# Side-chain swaps in a minibinder against a bacterial cupin

The target is a bacterial cupin domain-containing protein.

Target sequence: MAMKKRTTEPKILCGIPQDVDATVLGTHLSDKKDFFERFLLMNEAILQNAPFHVAVHIIKGIATPPDPYVKAHCHPDFDEIGLVIGPKDELEYEIILDGKENRIKSPAAVYIPAGTYHRARALSGNGAYVCILLDPKGPHAANVDIILGTQLTEG

Starting binder: GPATKEEREAVQKKYEDFQKRFEAQVAEMKKNGQSPDLSKASPEVRALMEEVRAEMRANRAADRAN

Modelled complex:
Amino acid sequence: MAMKKRTTEPKILCGIPQDVDATVLGTHLSDKKDFFERFLLMNEAILQNAPFHVAVHIIKGIATPPDPYVKAHCHPDFDEIGLVIGPKDELEYEIILDGKENRIKSPAAVYIPAGTYHRARALSGNGAYVCILLDPKGPHAANVDIILGTQLTEG
Amino acid sequence: GPATKEEREAVQKKYEDFQKRFEAQVAEMKKNGQSPDLSKASPEVRALMEEVRAEMRANRAADRAN
Repeated sequence: MAMKKRTTEPKILCGIPQDVDATVLGTHLSDKKDFFERFLLMNEAILQNAPFHVAVHIIKGIATPPDPYVKAHCHPDFDEIGLVIGPKDELEYEIILDGKENRIKSPAAVYIPAGTYHRARALSGNGAYVCILLDPKGPHAANVDIILGTQLTEG
Repeated sequence: GPATKEEREAVQKKYEDFQKRFEAQVAEMKKNGQSPDLSKASPEVRALMEEVRAEMRANRAADRAN
């Protein structure tokens, strides 16, 4: 049986646009949204044995808060870091942690331990929200077994 | 060894029950002008989420040991 190995060499990975569709992204509602673009920056589909799952929403000028576009969920197997990126106070996000609603402004980081019921939503401004899943083990590079509260991954 | 399909499905079912119950309580908290928080949920819902989290941790530990 071949052992999975991480690359030991430096890599540069170009972001891959992802459709925002519930059949592809189980936590997202099926509506296409004009105010952000989503890119996959790293996972096992892009980099074999990737040590992280990294995705980003590029926020394209929000004047008024949109309706929620992501379902609240938790990750059973790994911790998450959410980064609210932009010039000071220029991007505002709603972060829900175990039901508790928090409004935060760029630049900020949110540490979300495995099992925390959470949701993120842009409220206003421009910038990026980066989602980093720490040391996702096994086949979750294609979202297999990485999200509860959405769909179970194929077995 | 790694968590079985049955163990993962059992956790998923408990989680779905938690999600349904907690979201109903969140809606009620909002109707009553209260800020939603898992710590304010009923003892049954809090206990259910503690079970789910414990099982997630056990499955995670088993998977990482392999």

All structures and effects on binding are computed estimates, untested by experiment.

## L38Y

L38Y, in the binder's loop, is predicted to strongly disfavor binding. Leu38 rests against the target's Asp98, and their backbones share a hydrogen bond. With tyrosine, no reliable complex emerges. The ring may be too bulky for such a close approach, and leucine stays.

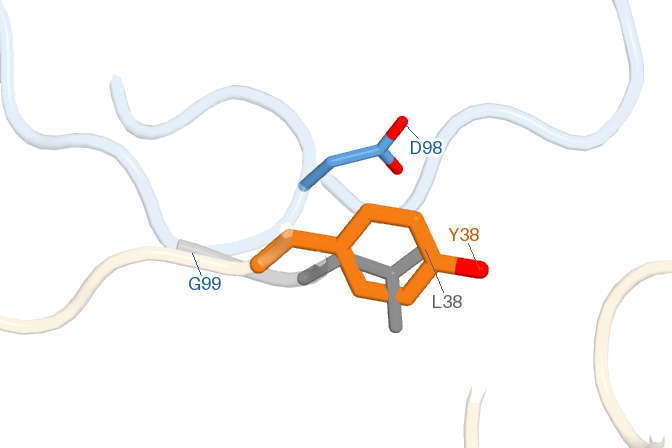
L38Y overlaid on the earlier pose near target Asp98 and Gly99, with the old side chain gray, the new one orange and target residues blue. Each close-up shows one of several predicted models, with close polar atoms joined by dashes; the text follows the consensus of the predictions, so the two can differ.

## L38F

When introduced into this binder, L38F greatly impairs predicted binding, again leaving the placement uncertain. Phenylalanine lacks tyrosine's hydroxyl, so the likely problem in both variants is fitting a rigid ring beside the target's Asp98.

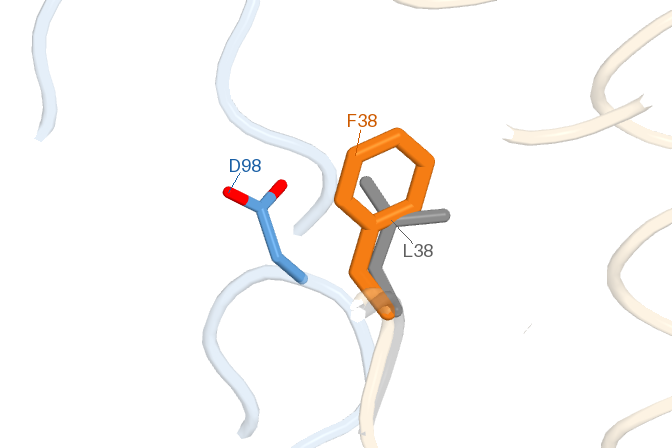
L38F beside target Asp98.

## Y15E

Compared with the working design, Y15E is predicted to be far worse. Tyr15, on the binder's first helix, lies against the target's Cys74, Tyr117, Leu148 and Gly149. Glutamate gives no dependable arrangement, probably because it replaces a broad ring with a charge poorly suited to this largely nonpolar patch.

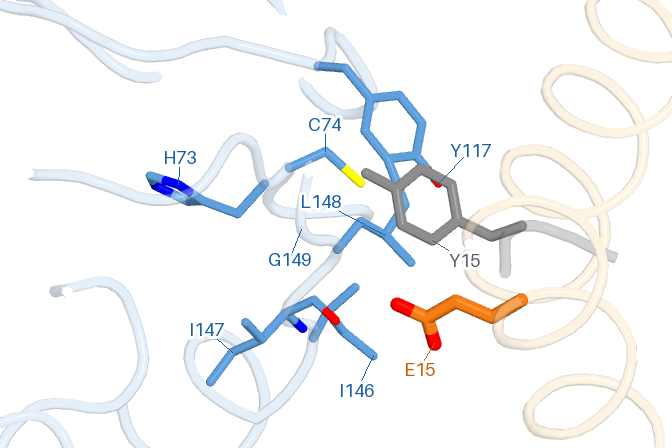
Y15E among target residues including Cys74, Tyr117, Leu148 and Gly149.

## L38M

L38M weakens predicted binding, though less than the aromatic swaps. Methionine keeps the loop's contact and backbone bond with the target's Asp98 and also reaches Tyr117. Elsewhere, the binder's Arg60 and Arg64 lose their hydrogen bonds to the backbone of target Asp77, and Arg64 loses its bond to the Asp135 backbone. Those losses may outweigh the added contact, and Leu38 is retained.

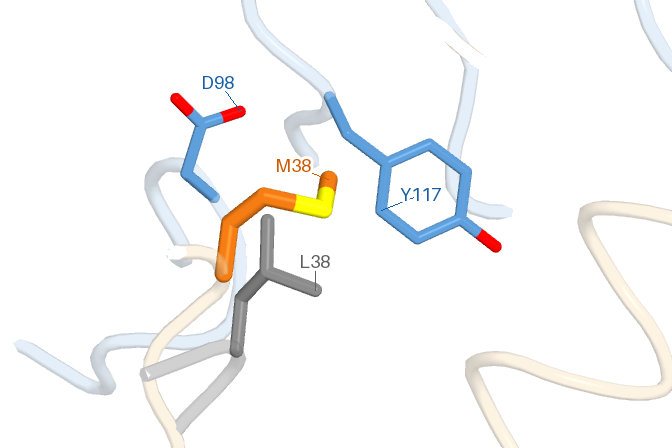
L38M with target Asp98 and Tyr117.

## Q19V

Upon Q19V, the complex is predicted to form more readily. Gln19, on the binder's first helix, touches the target's Tyr117 and hydrogen-bonds to the backbone of Ala72. Valine keeps only the Tyr117 contact. The contacts do not explain the gain, although a polar side chain's bond does not always repay the cost of shedding water. Q19V joins the working design.

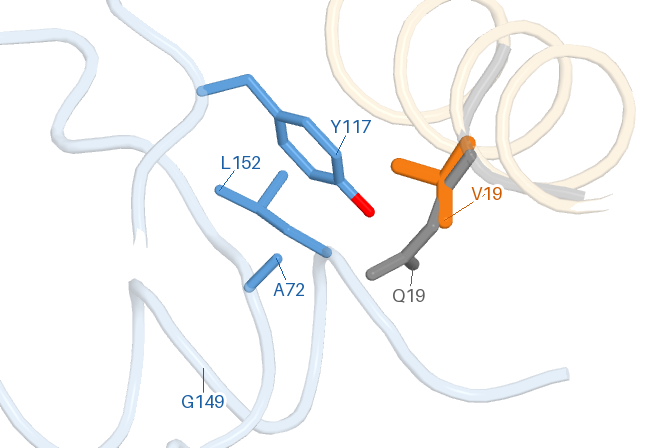
Q19V near target Ala72, Tyr117, Gly149 and Leu152.

## K30L

If K30L goes ahead, the working design is expected to remain by far the better binder. Lys30, on the first helix, forms a salt bridge with the target's Glu101. Leucine cannot pair with a carboxylate, which may be why this variant has no convincing binding mode.

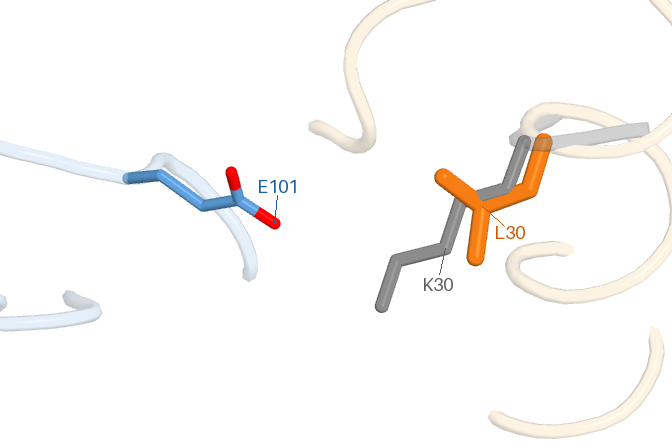
K30L overlaid on the earlier pose beside target Glu101.

## R53Y

R53Y, in the binder's second helix, heavily disfavors binding in the model. Arg53 makes a salt bridge with the target's Asp98 and a hydrogen bond to the backbone of Gly115. Tyrosine has neither the charge nor arginine's spread of hydrogen-bond donors, a plausible reason that its position on the target is unresolved.

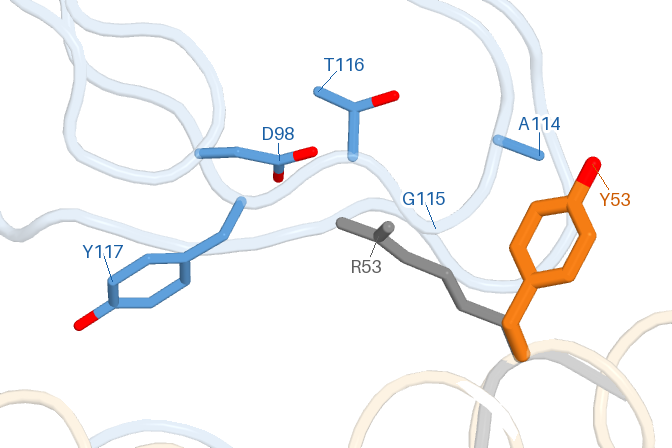
R53Y overlaid on the earlier pose near target Asp98 and Gly115.

## R64Y

Introducing R64Y severely impairs predicted binding. Near the end of the binder's second helix, Arg64 hydrogen-bonds to the backbones of target Asp77 and Asp135 and forms a salt bridge with Asp135. It also lies against the like-charged Lys137. Tyrosine would remove that repulsion, yet yields no trustworthy complex, suggesting that arginine's polar network matters more.

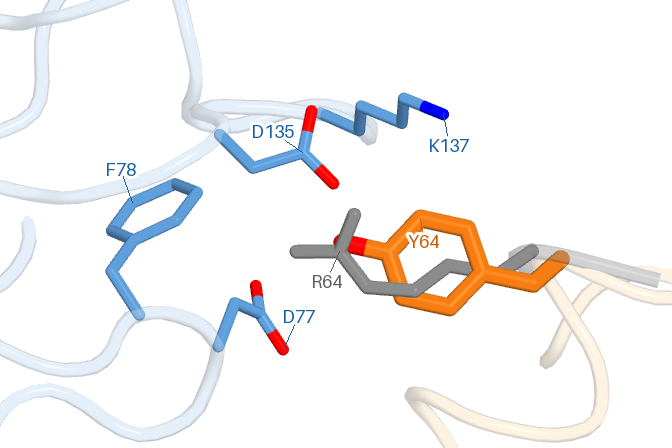
R64Y overlaid on the earlier pose near target Asp77, Asp135 and Lys137.

## E16W

Against the working design, E16W comes out about equivalent in predicted binding. Glu16, on the first helix, touches the target's Leu152, and tryptophan extends that contact to Thr150 and Gln151. These residues lie near the end of the target chain, where extra contact may be worth little. Glu16 stays.

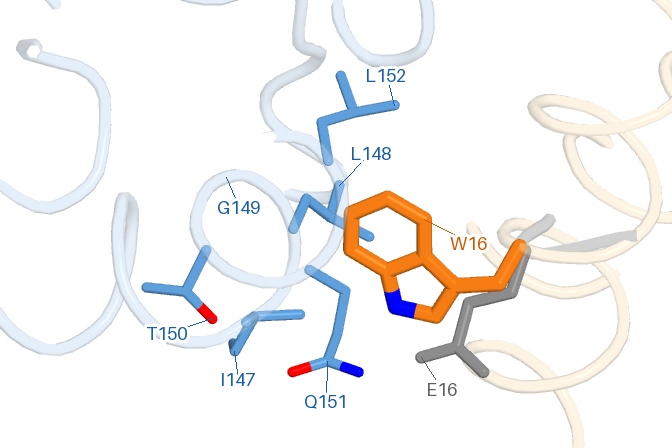
E16W beside target Thr150, Gln151 and Leu152.

## F18W

F18W strengthens predicted binding. Both the old and the new ring, on the binder's first helix, lie against the target's Tyr117, and the larger indole may cover it better. The binder's Asp63 also gains a contact with target Gly138, so the benefit need not be wholly local. F18W is carried forward with Q19V.

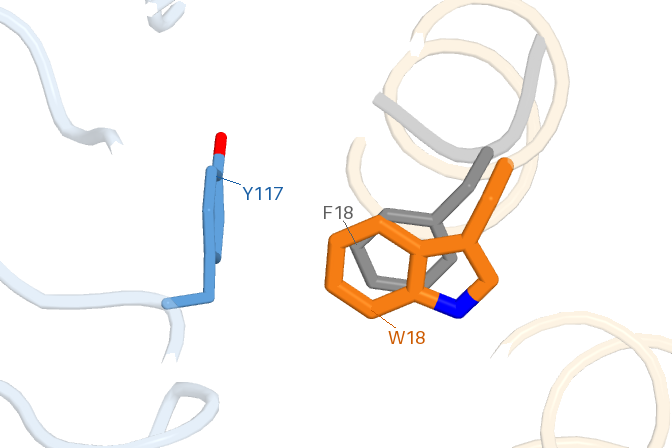
F18W against target Tyr117.

## R53Y, revisited

Upon R53Y, now with Trp18 present, the modelled complex forms far less readily. Arg53 still links the target's Asp98 to the Gly115 backbone in the working design, and the tyrosine variant again cannot be placed with confidence. The gain on the first helix apparently cannot make up for removing this arginine.

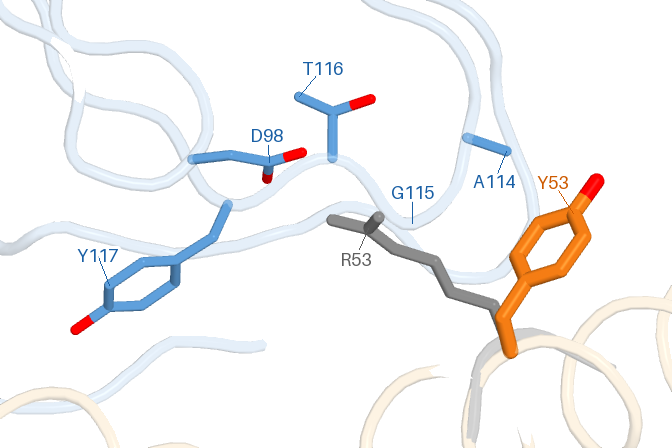
R53Y overlaid on the earlier pose near target Asp98, Gly115 and Tyr117.

## M56V

If M56V is adopted, predicted binding falls far below that of the working design. Met56 reaches from the second helix to the target's Cys74 and Pro76. Valine gives no credible complex. It is also nonpolar, but is probably too short to reach this patch, and its branching near the backbone suits a helix less well.

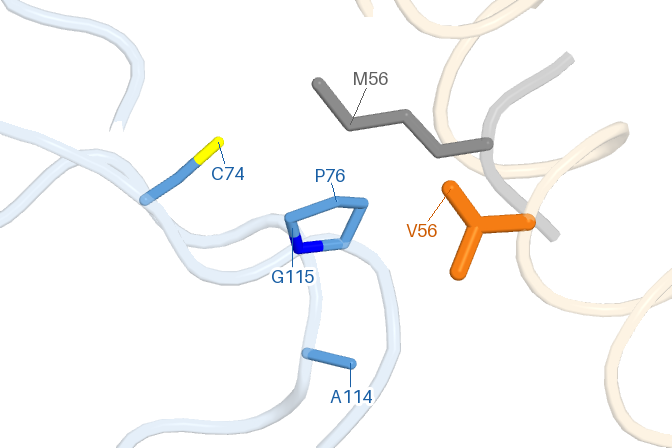
M56V near target Cys74, Pro76, Ala114 and Gly115.

## Y15N

Y15N, at the binder's contact surface, is computed to strongly disfavor binding. In the working design, Tyr15 now both touches the target's Cys74 and hydrogen-bonds to its backbone. Asparagine can donate hydrogen bonds too, but leaves the docking uncertain. Since this neutral swap fares as poorly as glutamate, losing the ring's size and reach is a likelier common cause than charge.

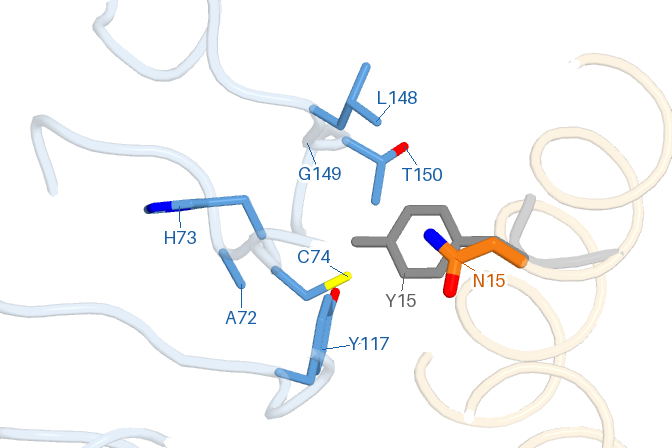
Y15N overlaid on the earlier pose near target Cys74, Tyr117 and Leu148.

## P36W

Placed in the binder's loop, P36W greatly impairs predicted binding. Pro36 only grazes the target's Gly99, Lys100 and Glu101. Tryptophan leans on Gly99 and hydrogen-bonds to the Asp98 backbone, but the whole binder shifts. Its Gln12 and Tyr15 now touch target Ile147, and its Glu23 bonds to the Thr150 backbone.

Meanwhile, binder Arg8 leaves target Pro139, and binder Asp37 loses its contact and salt bridge with Lys100. Proline may matter more for shaping the loop than for what it touches, and it stays.

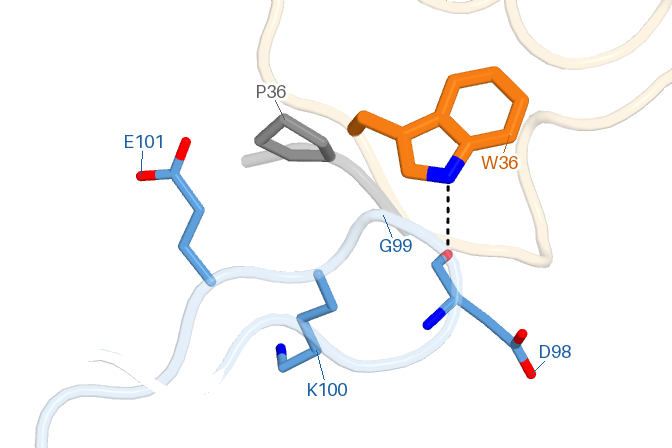
P36W beside target Asp98, Gly99, Lys100 and Glu101.

## L38M, revisited

With Val19 and Trp18 in place, L38M is again predicted to be worse than the working design. Methionine preserves the contact and backbone bond with the target's Asp98, while the binder's Asp63 loses touch with target Gly138. That small change hardly explains the result. In both backgrounds, leucine may simply seat the loop better than the more flexible methionine.

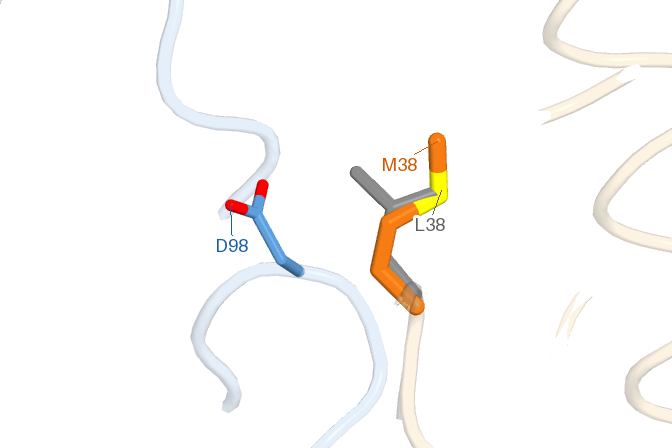
L38M beside target Asp98.

## D37T

D37T sharply weakens predicted binding. Asp37, in the binder's loop, lies against the target's Lys100 and forms a salt bridge with it. Threonine is polar but uncharged, and the variant finds no well-defined placement. The loop probably needs this charge pair, although threonine could also alter its shape.

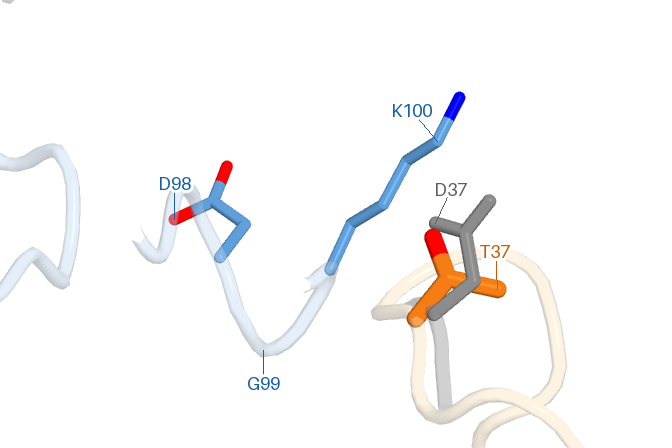
D37T near target Asp98, Gly99 and Lys100.

## K30L, revisited

Upon K30L in the current working design, the complex is expected to form much less readily. The swap again removes the partner of the target's Glu101 and leaves the binding mode in doubt. The same result with and without Trp18 supports a need for the lysine's charge.

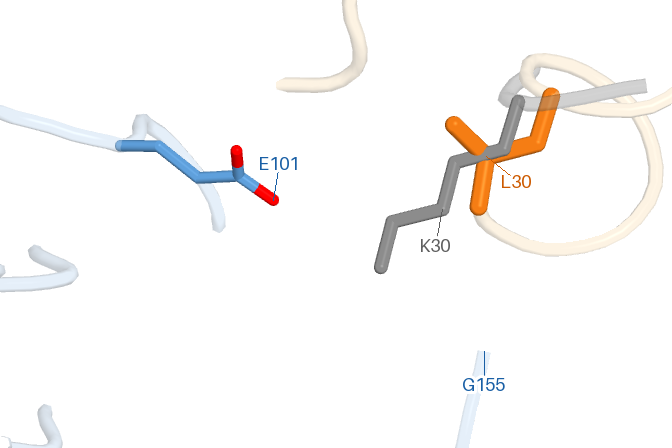
K30L overlaid on the earlier pose near target Glu101 and Gly155.

## M56W

If M56W goes ahead, the working design is predicted to be outperformed. Tryptophan keeps methionine's contacts with the target's Cys74 and Pro76 and adds Gly115. Taken with the valine result, this suggests a site that rewards reach and a broad nonpolar face. The contact between binder Asp63 and target Gly138 disappears, so it seems dispensable. M56W enters the working design.

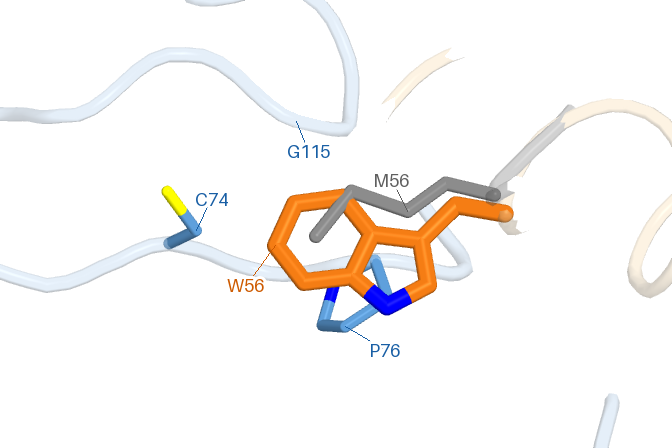
M56W with target Cys74, Pro76 and Gly115.

## R60E

R60E, on the binder's second helix, is predicted to strongly disfavor binding. Arg60 lies along the target's Asp77, hydrogen-bonds to its backbone and forms a salt bridge with Asp79. Glutamate produces no reliable complex, most likely because it removes the donor and brings negative charge up to an acidic loop. Arg60 is kept.

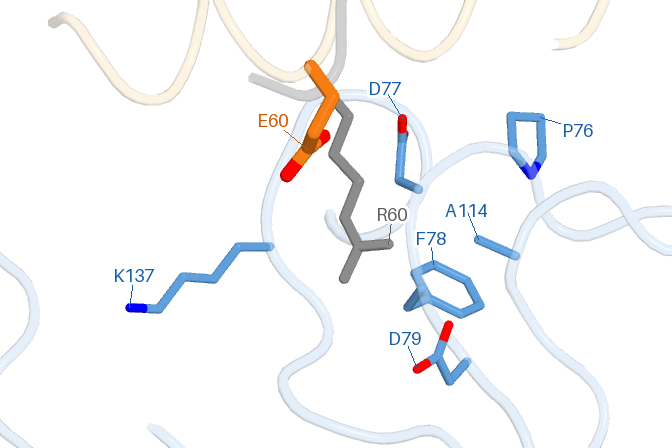
R60E overlaid on the earlier pose near target Asp77, Phe78 and Asp79.

## The resulting design

The best design overall carries F18W/Q19V/M56W. It is predicted to bind far better than the starting binder, and its interface is modelled with confidence.

Final binder: GPATKEEREAVQKKYEDWVKRFEAQVAEMKKNGQSPDLSKASPEVRALMEEVRAEWRANRAADRAN

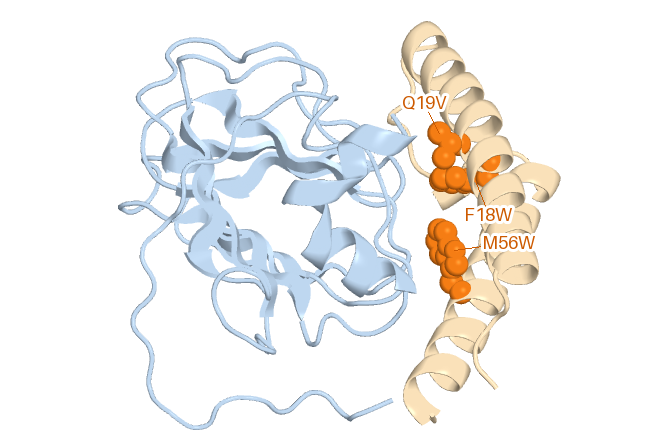
The final complex, with the target pale blue, the binder pale orange and the side chains that differ from the start as orange spheres.

## What this target wants from a binder

The predictions favor large rings against the target's less polar patches: the binder's Tyr15 at Cys74, Trp18 at Tyr117, and Trp56 across Cys74, Pro76 and Gly115. The binder's Phe22 and Glu23 also meet Tyr117, though neither was varied. Valine is preferred to glutamine at binder position 19, even without a direct contact in the final model.

They also favor matched charges. The binder's Lys30, Arg53, Arg60 and Arg64 pair with the target's Glu101, Asp98, Asp79 and Asp135, respectively, and the arginines also bond to the target's backbone. The binder's Asp37 answers the target's Lys100. In the same binder loop, Pro36 and Leu38 are best kept, with Leu38 bonding backbone to backbone with target Asp98.

The models argue against neutralizing or reversing those charges, against smaller side chains at binder positions 15 and 56, and against tryptophan at 36 or aromatics and methionine at 38. Added contact alone is a poor guide: tryptophan is predicted to help at positions 18 and 56, but touches more of the target at 16 to no benefit.